# Substitutions in a nanobody designed against a DUF2188 domain-containing protein

The target is a DUF2188 domain-containing protein from Hyphomicrobiales.

Target sequence: MPTAAAPTTRPHFKIGRDREGHWIAVETHGRGGGYFRSRDDALHYARAEAGAGAVSFSNRPLALRLS

Starting nanobody, numbered sequentially rather than by an antibody scheme: EVQLVESGGGLVQPGGSLRLSCAASGRTLSSYFTAWYRQAPGKGRELVAGIISPSRTHYADSVKGRFTISRDNAKNTLYLQMNSLRPEDTAVYYCVASRGMIYFLGKLSVDDYGYWGQGTLVTVSS

All structures and effects on binding are computational predictions, not measurements.

1. The first mutant combines p.Arg56Asn in CDR2 with p.Tyr103Phe in CDR3, and predicted affinity increases. Binder Arg56 hydrogen bonds to target Tyr35, whereas the shorter Asn56 only grazes target Tyr35 and Leu66. Binder Phe103 keeps the tyrosine's backbone hydrogen bond with target Gly33 and its packing on Leu66, and adds contact with Leu64. A ring without a hydroxyl may suit these leucines better, although the effects of the two substitutions cannot be separated here. This mutant becomes the parent sequence.

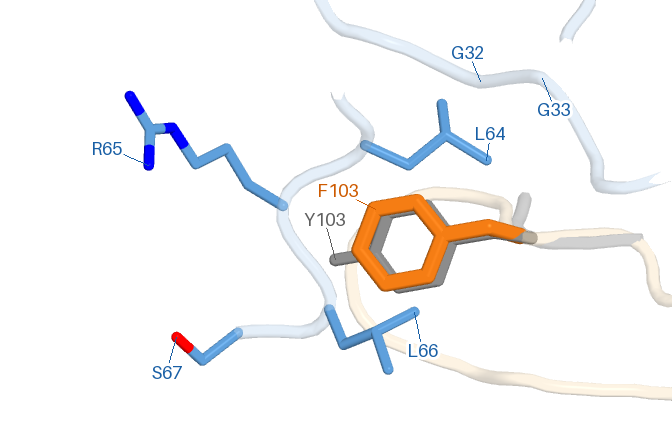
The p.Tyr103Phe site, with the old side chain in gray, the new one in orange and target residues, including Gly33, Leu64 and Leu66, in blue. Dashes in these pictures mark polar contacts in a single prediction; the description keeps to bonds found in a majority of the models.

2. The CDR2 substitution p.Ile52Pro is disfavored by the calculation. Like isoleucine, proline packs against target Tyr35. It also reaches target Leu66, while binder Pro54 gains contact with target His22. These added contacts do not explain the decline, which might instead reflect proline's constraint on the backbone. The parent sequence keeps Ile52.

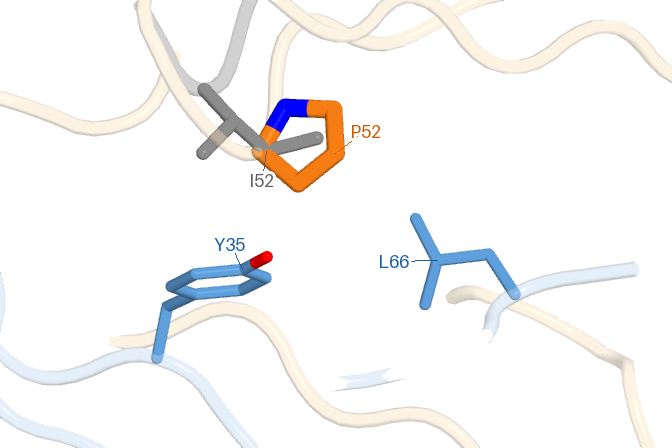
The p.Ile52Pro site beside target Tyr35 and Leu66.

3. With p.Leu105Gln in CDR3, predicted affinity is essentially unchanged. Binder Leu105 rests against target Arg31 and shares a backbone hydrogen bond with it, while glutamine makes only marginal contact. Elsewhere, binder Ser30 gains a backbone hydrogen bond to target Arg37, which may offset the loss. The substitution is not carried forward.

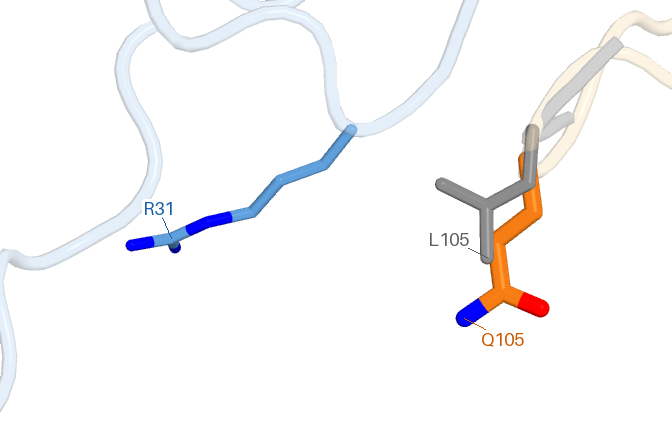
The p.Leu105Gln site beside target Arg31.

4. The calculation is about neutral toward p.Ile102Leu in CDR3. Both side chains pack against target Phe36, on a strand, and Tyr45, on a helix. This aromatic surface appears to accept either branching pattern in an aliphatic residue of this size. Ile102 stays in the parent sequence.

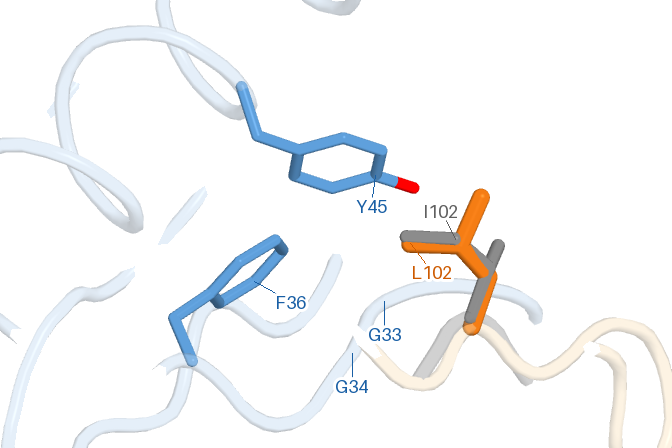
The p.Ile102Leu site with target Gly33, Gly34, Phe36 and Tyr45.

5. Introducing p.Phe33Pro in CDR1 improves the modelled interface greatly. Proline packs on target Tyr35 and Phe36 as phenylalanine does, and the contact changes lie elsewhere. Binder Ile52 gains packing on target His22, binder Ser55 forms a backbone hydrogen bond to target Arg65, and binder Asn56 bonds to the backbone of target Leu64. Hydrogen bonds are lost from binder Ser31 to target Arg37, and from binder Ser53 and Ser55 to target Glu20. The benefit may therefore be indirect, with CDR2 settling against the target's C-terminal loop. Pro33 joins Asn56 and Phe103 in the parent sequence.

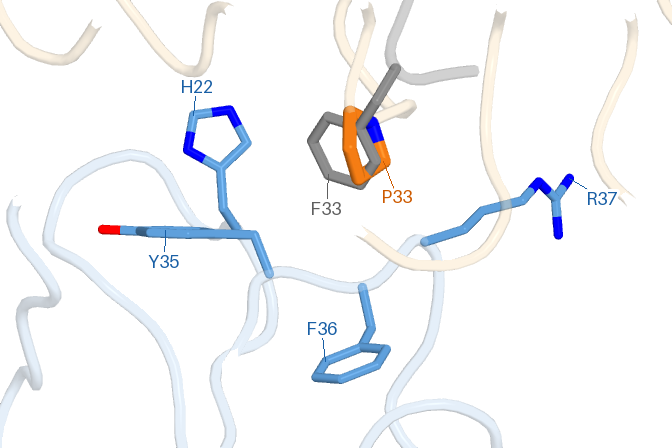
The p.Phe33Pro site with target His22, Tyr35, Phe36 and Arg37.

6. The CDR3 mutant p.Met101Phe shows a large decrease in predicted affinity. The backbone hydrogen bond with target Tyr35 persists and the new ring packs on target Leu66, but binder Pro33 loses contact with target Phe36. In this sequence background, accommodating the rigid ring may disturb neighboring packing. The parent sequence is unchanged.

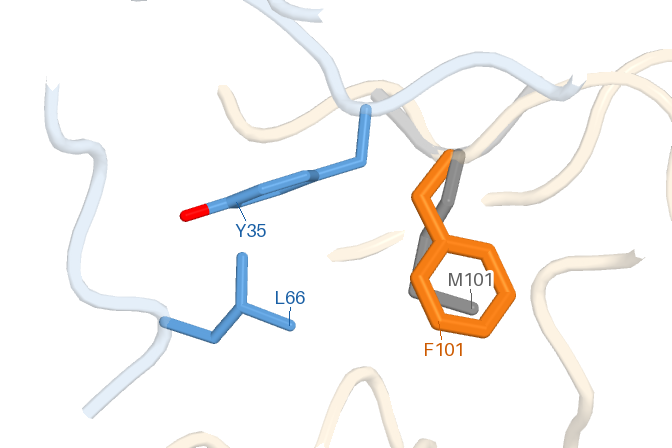
The p.Met101Phe site beside target Tyr35 and Leu66.

7. Together, p.His58Tyr in CDR2 and p.Leu105Tyr in CDR3 are strongly disfavored by the calculation. Binder His58 both packs on target Leu66 and hydrogen bonds to its backbone, and tyrosine preserves only the packing. Binder Leu105 merely brushes target Arg31 in the current parent sequence, as does its replacement. The lost hydrogen bond is a plausible cause, but neither substitution is tested alone. Both are discarded.

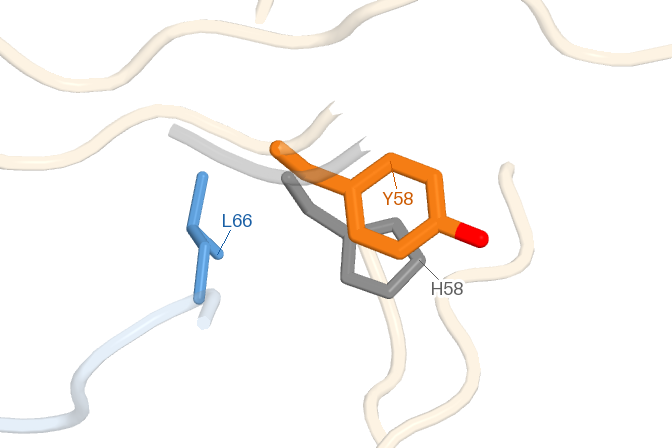
The p.His58Tyr site beside target Leu66.

8. When p.Tyr32Glu, p.Ile52Leu and p.Phe103Trp are combined, one in each CDR, the modelled interface deteriorates sharply. In the parent sequence, Tyr32 packs on target Arg37, Ile52 on target His22, Tyr35 and Leu66, and Phe103 on target Leu64 and Leu66. The mutant cannot be placed reliably on the target, so its contacts are unknown and the loss cannot be assigned to one substitution. None is retained.

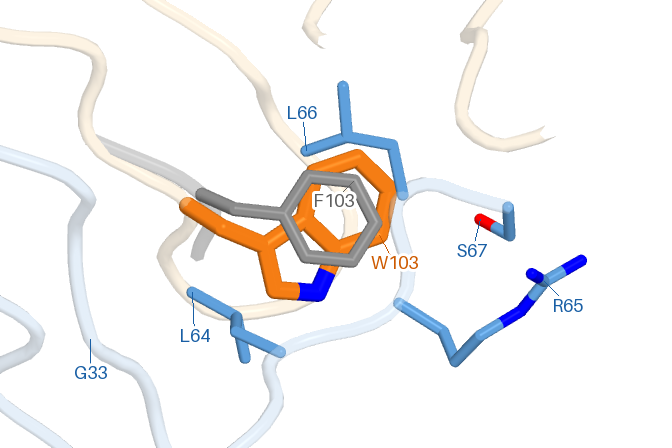
The p.Phe103Trp site with target Gly33 and Leu64 through Ser67.

9. On its own, p.Ile52Thr in CDR2 greatly decreases predicted affinity. Threonine keeps the branched shape of isoleucine but is smaller and polar, so it may cover target His22, Tyr35 and Leu66 poorly. This is an inference from the contacts of the parent sequence, because the mutant yields no dependable binding geometry. Binder Ile52 is kept.

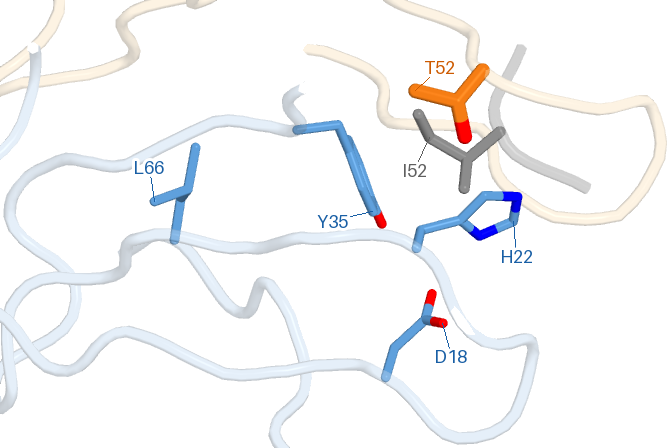
The p.Ile52Thr site with target Asp18, His22, Tyr35 and Leu66.

10. The pair p.Asn56Gln and p.Phe103Ser is heavily disfavored by the calculation. In the parent sequence, Asn56 hydrogen bonds to target Tyr35 and to the backbone of Leu64 and Leu66, while binder Phe103 packs on those same leucines. A longer amide could misalign the bonds, and serine would offer little nonpolar surface. The mutant's placement is too uncertain to confirm either idea, and the parent sequence stands.

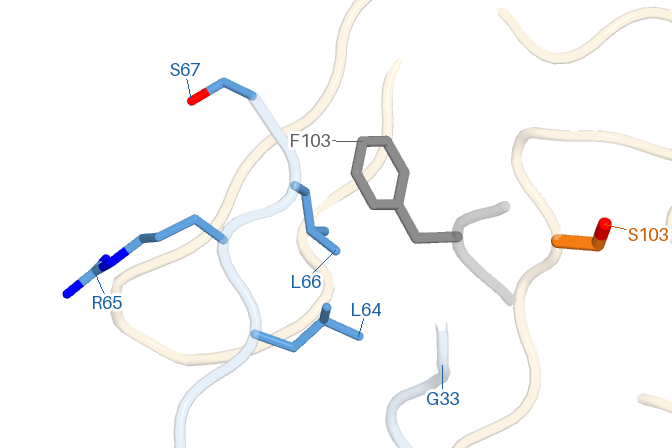
The p.Phe103Ser site, with the mutant overlaid on the pose of the parent sequence, near target Gly33, Leu64 and Leu66.

11. With p.Ile52Tyr in CDR2, predicted affinity decreases steeply. Tyrosine still packs on target His22 and Tyr35 but lacks isoleucine's contact with Leu66. That contact alone is unlikely to define the position, since proline reaches target Leu66 in mutant 2 and is also disfavored. The single substitutions together suggest a need for isoleucine's size, shape and nonpolar character, and it remains in place.

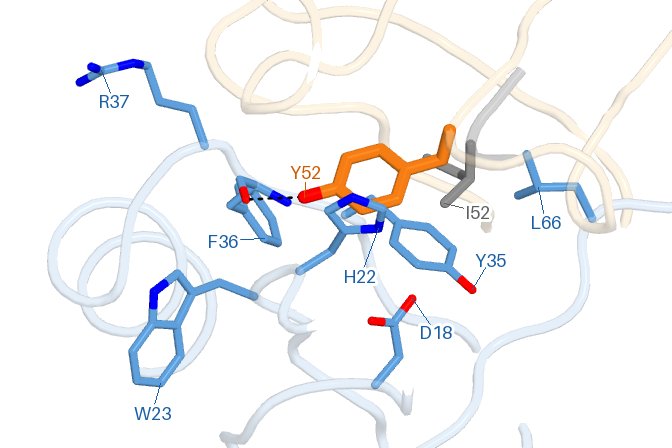
The p.Ile52Tyr site among target residues including His22, Tyr35 and Leu66.

12. The CDR2 substitution p.Asn56Leu causes the modelled interface to deteriorate markedly. Leucine is close to asparagine in size and packs on target Tyr35, but its side chain cannot hydrogen bond to that residue or to the backbone of target Leu64 and Leu66. Binder Pro33 also loses its packing on target Tyr35 and Phe36, and binder Ile52 its packing on target Leu66. A regained bond from binder Ser55 to target Glu20 apparently does not compensate. The parent sequence keeps Asn56.

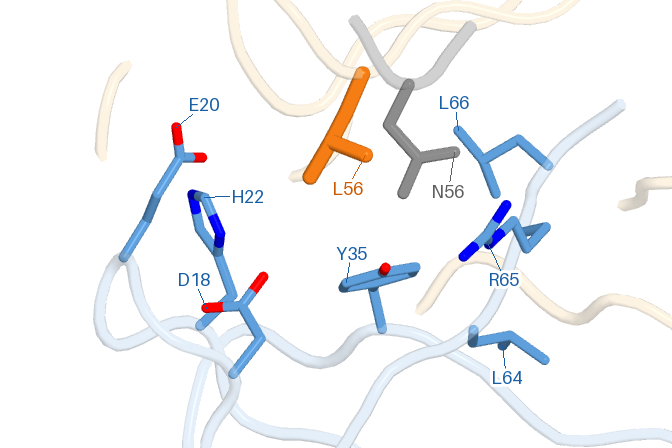
The p.Asn56Leu site among target residues including Glu20, Tyr35, Leu64 and Leu66.

13. A mutant carrying p.Ile52Tyr and p.Asn56Tyr in CDR2 with p.Arg99Trp in CDR3 has much lower predicted affinity. In the parent sequence, the two CDR2 residues bridge target Tyr35 and the C-terminal loop, and binder Arg99 shares a backbone hydrogen bond with target Arg37. No reliable complex emerges with the three aromatic replacements. Tyr52 is already disfavored alone, while the contribution of the other two is unresolved. All three are dropped.

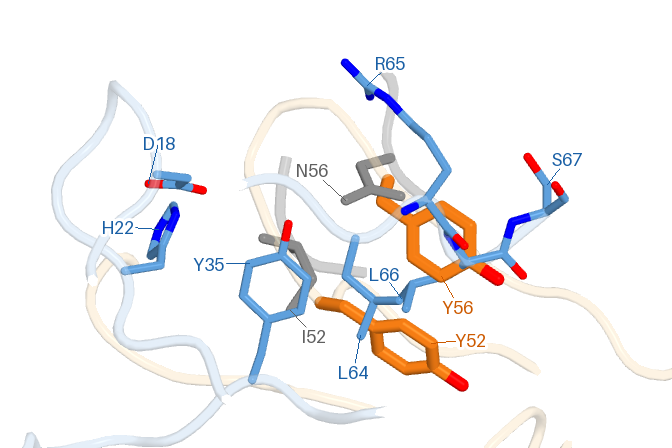
The p.Ile52Tyr and p.Asn56Tyr sites, with the mutant overlaid on the pose of the parent sequence, near target His22, Tyr35, Leu64 and Leu66.

14. The substitution p.Asn56Arg, which restores the starting residue, is strongly disfavored by the calculation. Arginine packs on target Tyr35 and hydrogen bonds to it, but makes neither bond to the backbone of target Leu64 and Leu66. Binder Pro33 loses its packing on target Tyr35 and Phe36, and target His22 contacts binder Ser53 and Pro54 instead of Ile52. Binder Ser31 regains its bond to target Arg37. Together with mutant 12, this suggests that bonding to the target's loop backbone is what makes Asn56 valuable in this background, and the asparagine is retained.

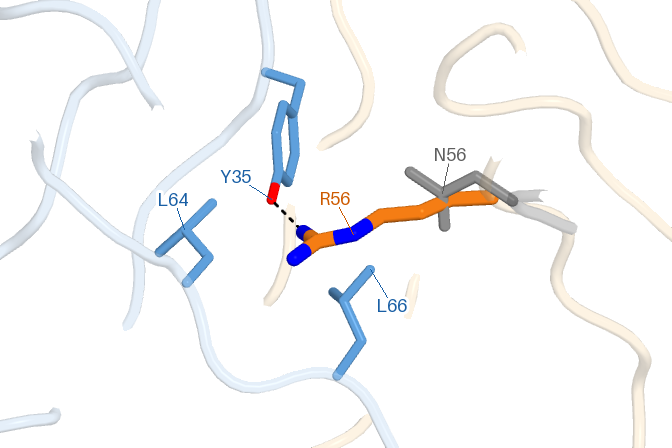
The p.Asn56Arg site, with the previous binder overlaid on the mutant's pose, near target Tyr35, Leu64 and Leu66.

15. Combining p.Ser98Glu, p.Ile102Met and p.Phe104Leu in CDR3 produces a large decrease in predicted affinity. In the parent sequence, Ser98 lies at the edge of contact with target Arg37, Ile102 packs on target Phe36 and Tyr45, and Phe104 rests against target Arg31. The mutant has no trustworthy bound arrangement, so contacts cannot show which change is responsible. None is carried forward.

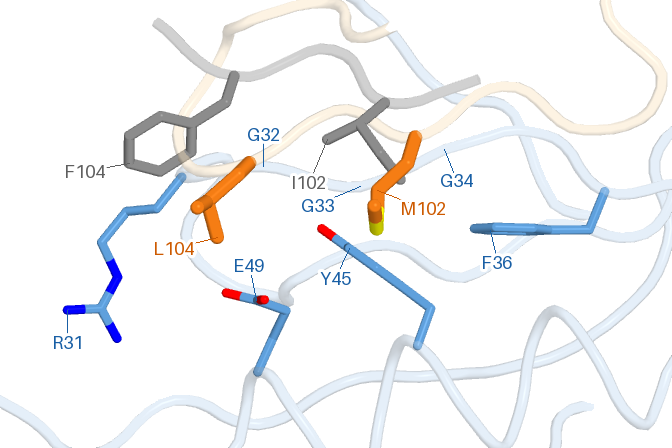
The p.Ile102Met and p.Phe104Leu sites among target residues including Arg31, Phe36 and Tyr45.

16. With p.Pro33Phe in CDR1 and p.Gly100Tyr and p.Met101Phe in CDR3, predicted affinity increases greatly. Binder Phe33 maintains packing on target Tyr35 and Phe36, and binder Tyr100 packs on target Phe36, which glycine scarcely reaches. Binder Phe101 keeps the backbone bond with target Tyr35 and adds contact with Leu66. Around target Arg37, binder Ser31 gains a backbone hydrogen bond, Arg99 trades its backbone bond for packing, and Tyr32 loses its packing. Binder Leu105 again packs on target Arg31. Earlier comparisons favor Pro33 and Met101 over phenylalanine, so these positions appear to depend on their neighbors. Tyr100 may enable the combination, but no mutant isolates it. All three substitutions are kept.

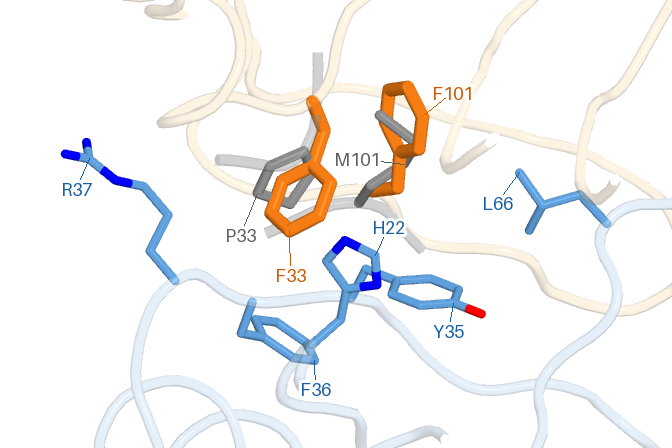
The p.Pro33Phe and p.Met101Phe sites with target His22, Tyr35, Phe36, Arg37 and Leu66.

Mutant 16 is the best design overall: EVQLVESGGGLVQPGGSLRLSCAASGRTLSSYFTAWYRQAPGKGRELVAGIISPSNTHYADSVKGRFTISRDNAKNTLYLQMNSLRPEDTAVYYCVASRYFIFFLGKLSVDDYGYWGQGTLVTVSS

It differs from the start by p.Arg56Asn, p.Gly100Tyr, p.Met101Phe and p.Tyr103Phe, with position 33 back at phenylalanine. Its interface is modelled with confidence, and its predicted affinity is far above that of the starting nanobody.

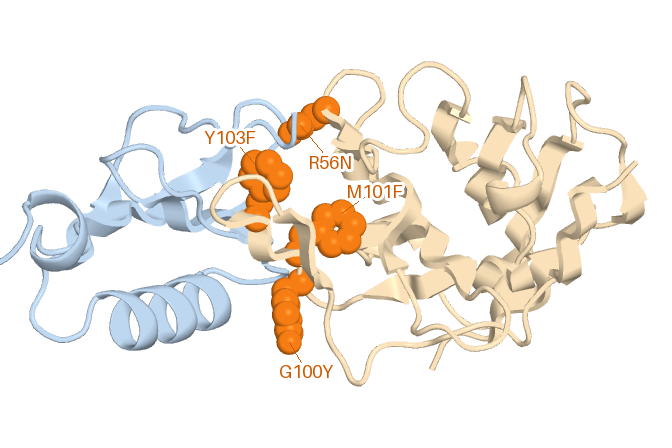
The whole final complex, with the target in pale blue, the binder in pale orange and side chains that differ from the start as orange spheres.

Against this target, the predictions favor a CDR3 that pairs its backbone with the target's and covers the surrounding surface with nonpolar side chains. Binder positions 101, 103 and 105 hydrogen bond through the backbone to target Tyr35, Gly33 and Arg31, respectively. Phenylalanines at 101 and 103 cover target Leu66, while isoleucine or leucine at 102 suits target Phe36 and Tyr45. Binder Phe101 is favored in combination with Phe33 and Tyr100, which both pack on target Phe36, and disfavored alongside binder Pro33 and Gly100.

In CDR2, the predictions favor a close fit to target Tyr35 and the C-terminal loop: isoleucine at 52 for packing, asparagine at 56 for hydrogen bonds to the target backbone and, less certainly, histidine at 58. They argue against proline, threonine or tyrosine at 52 and against leucine or arginine at 56. Serine or tryptophan at binder position 103 and tyrosine at 58 also warrant caution, although each is tested only alongside other substitutions.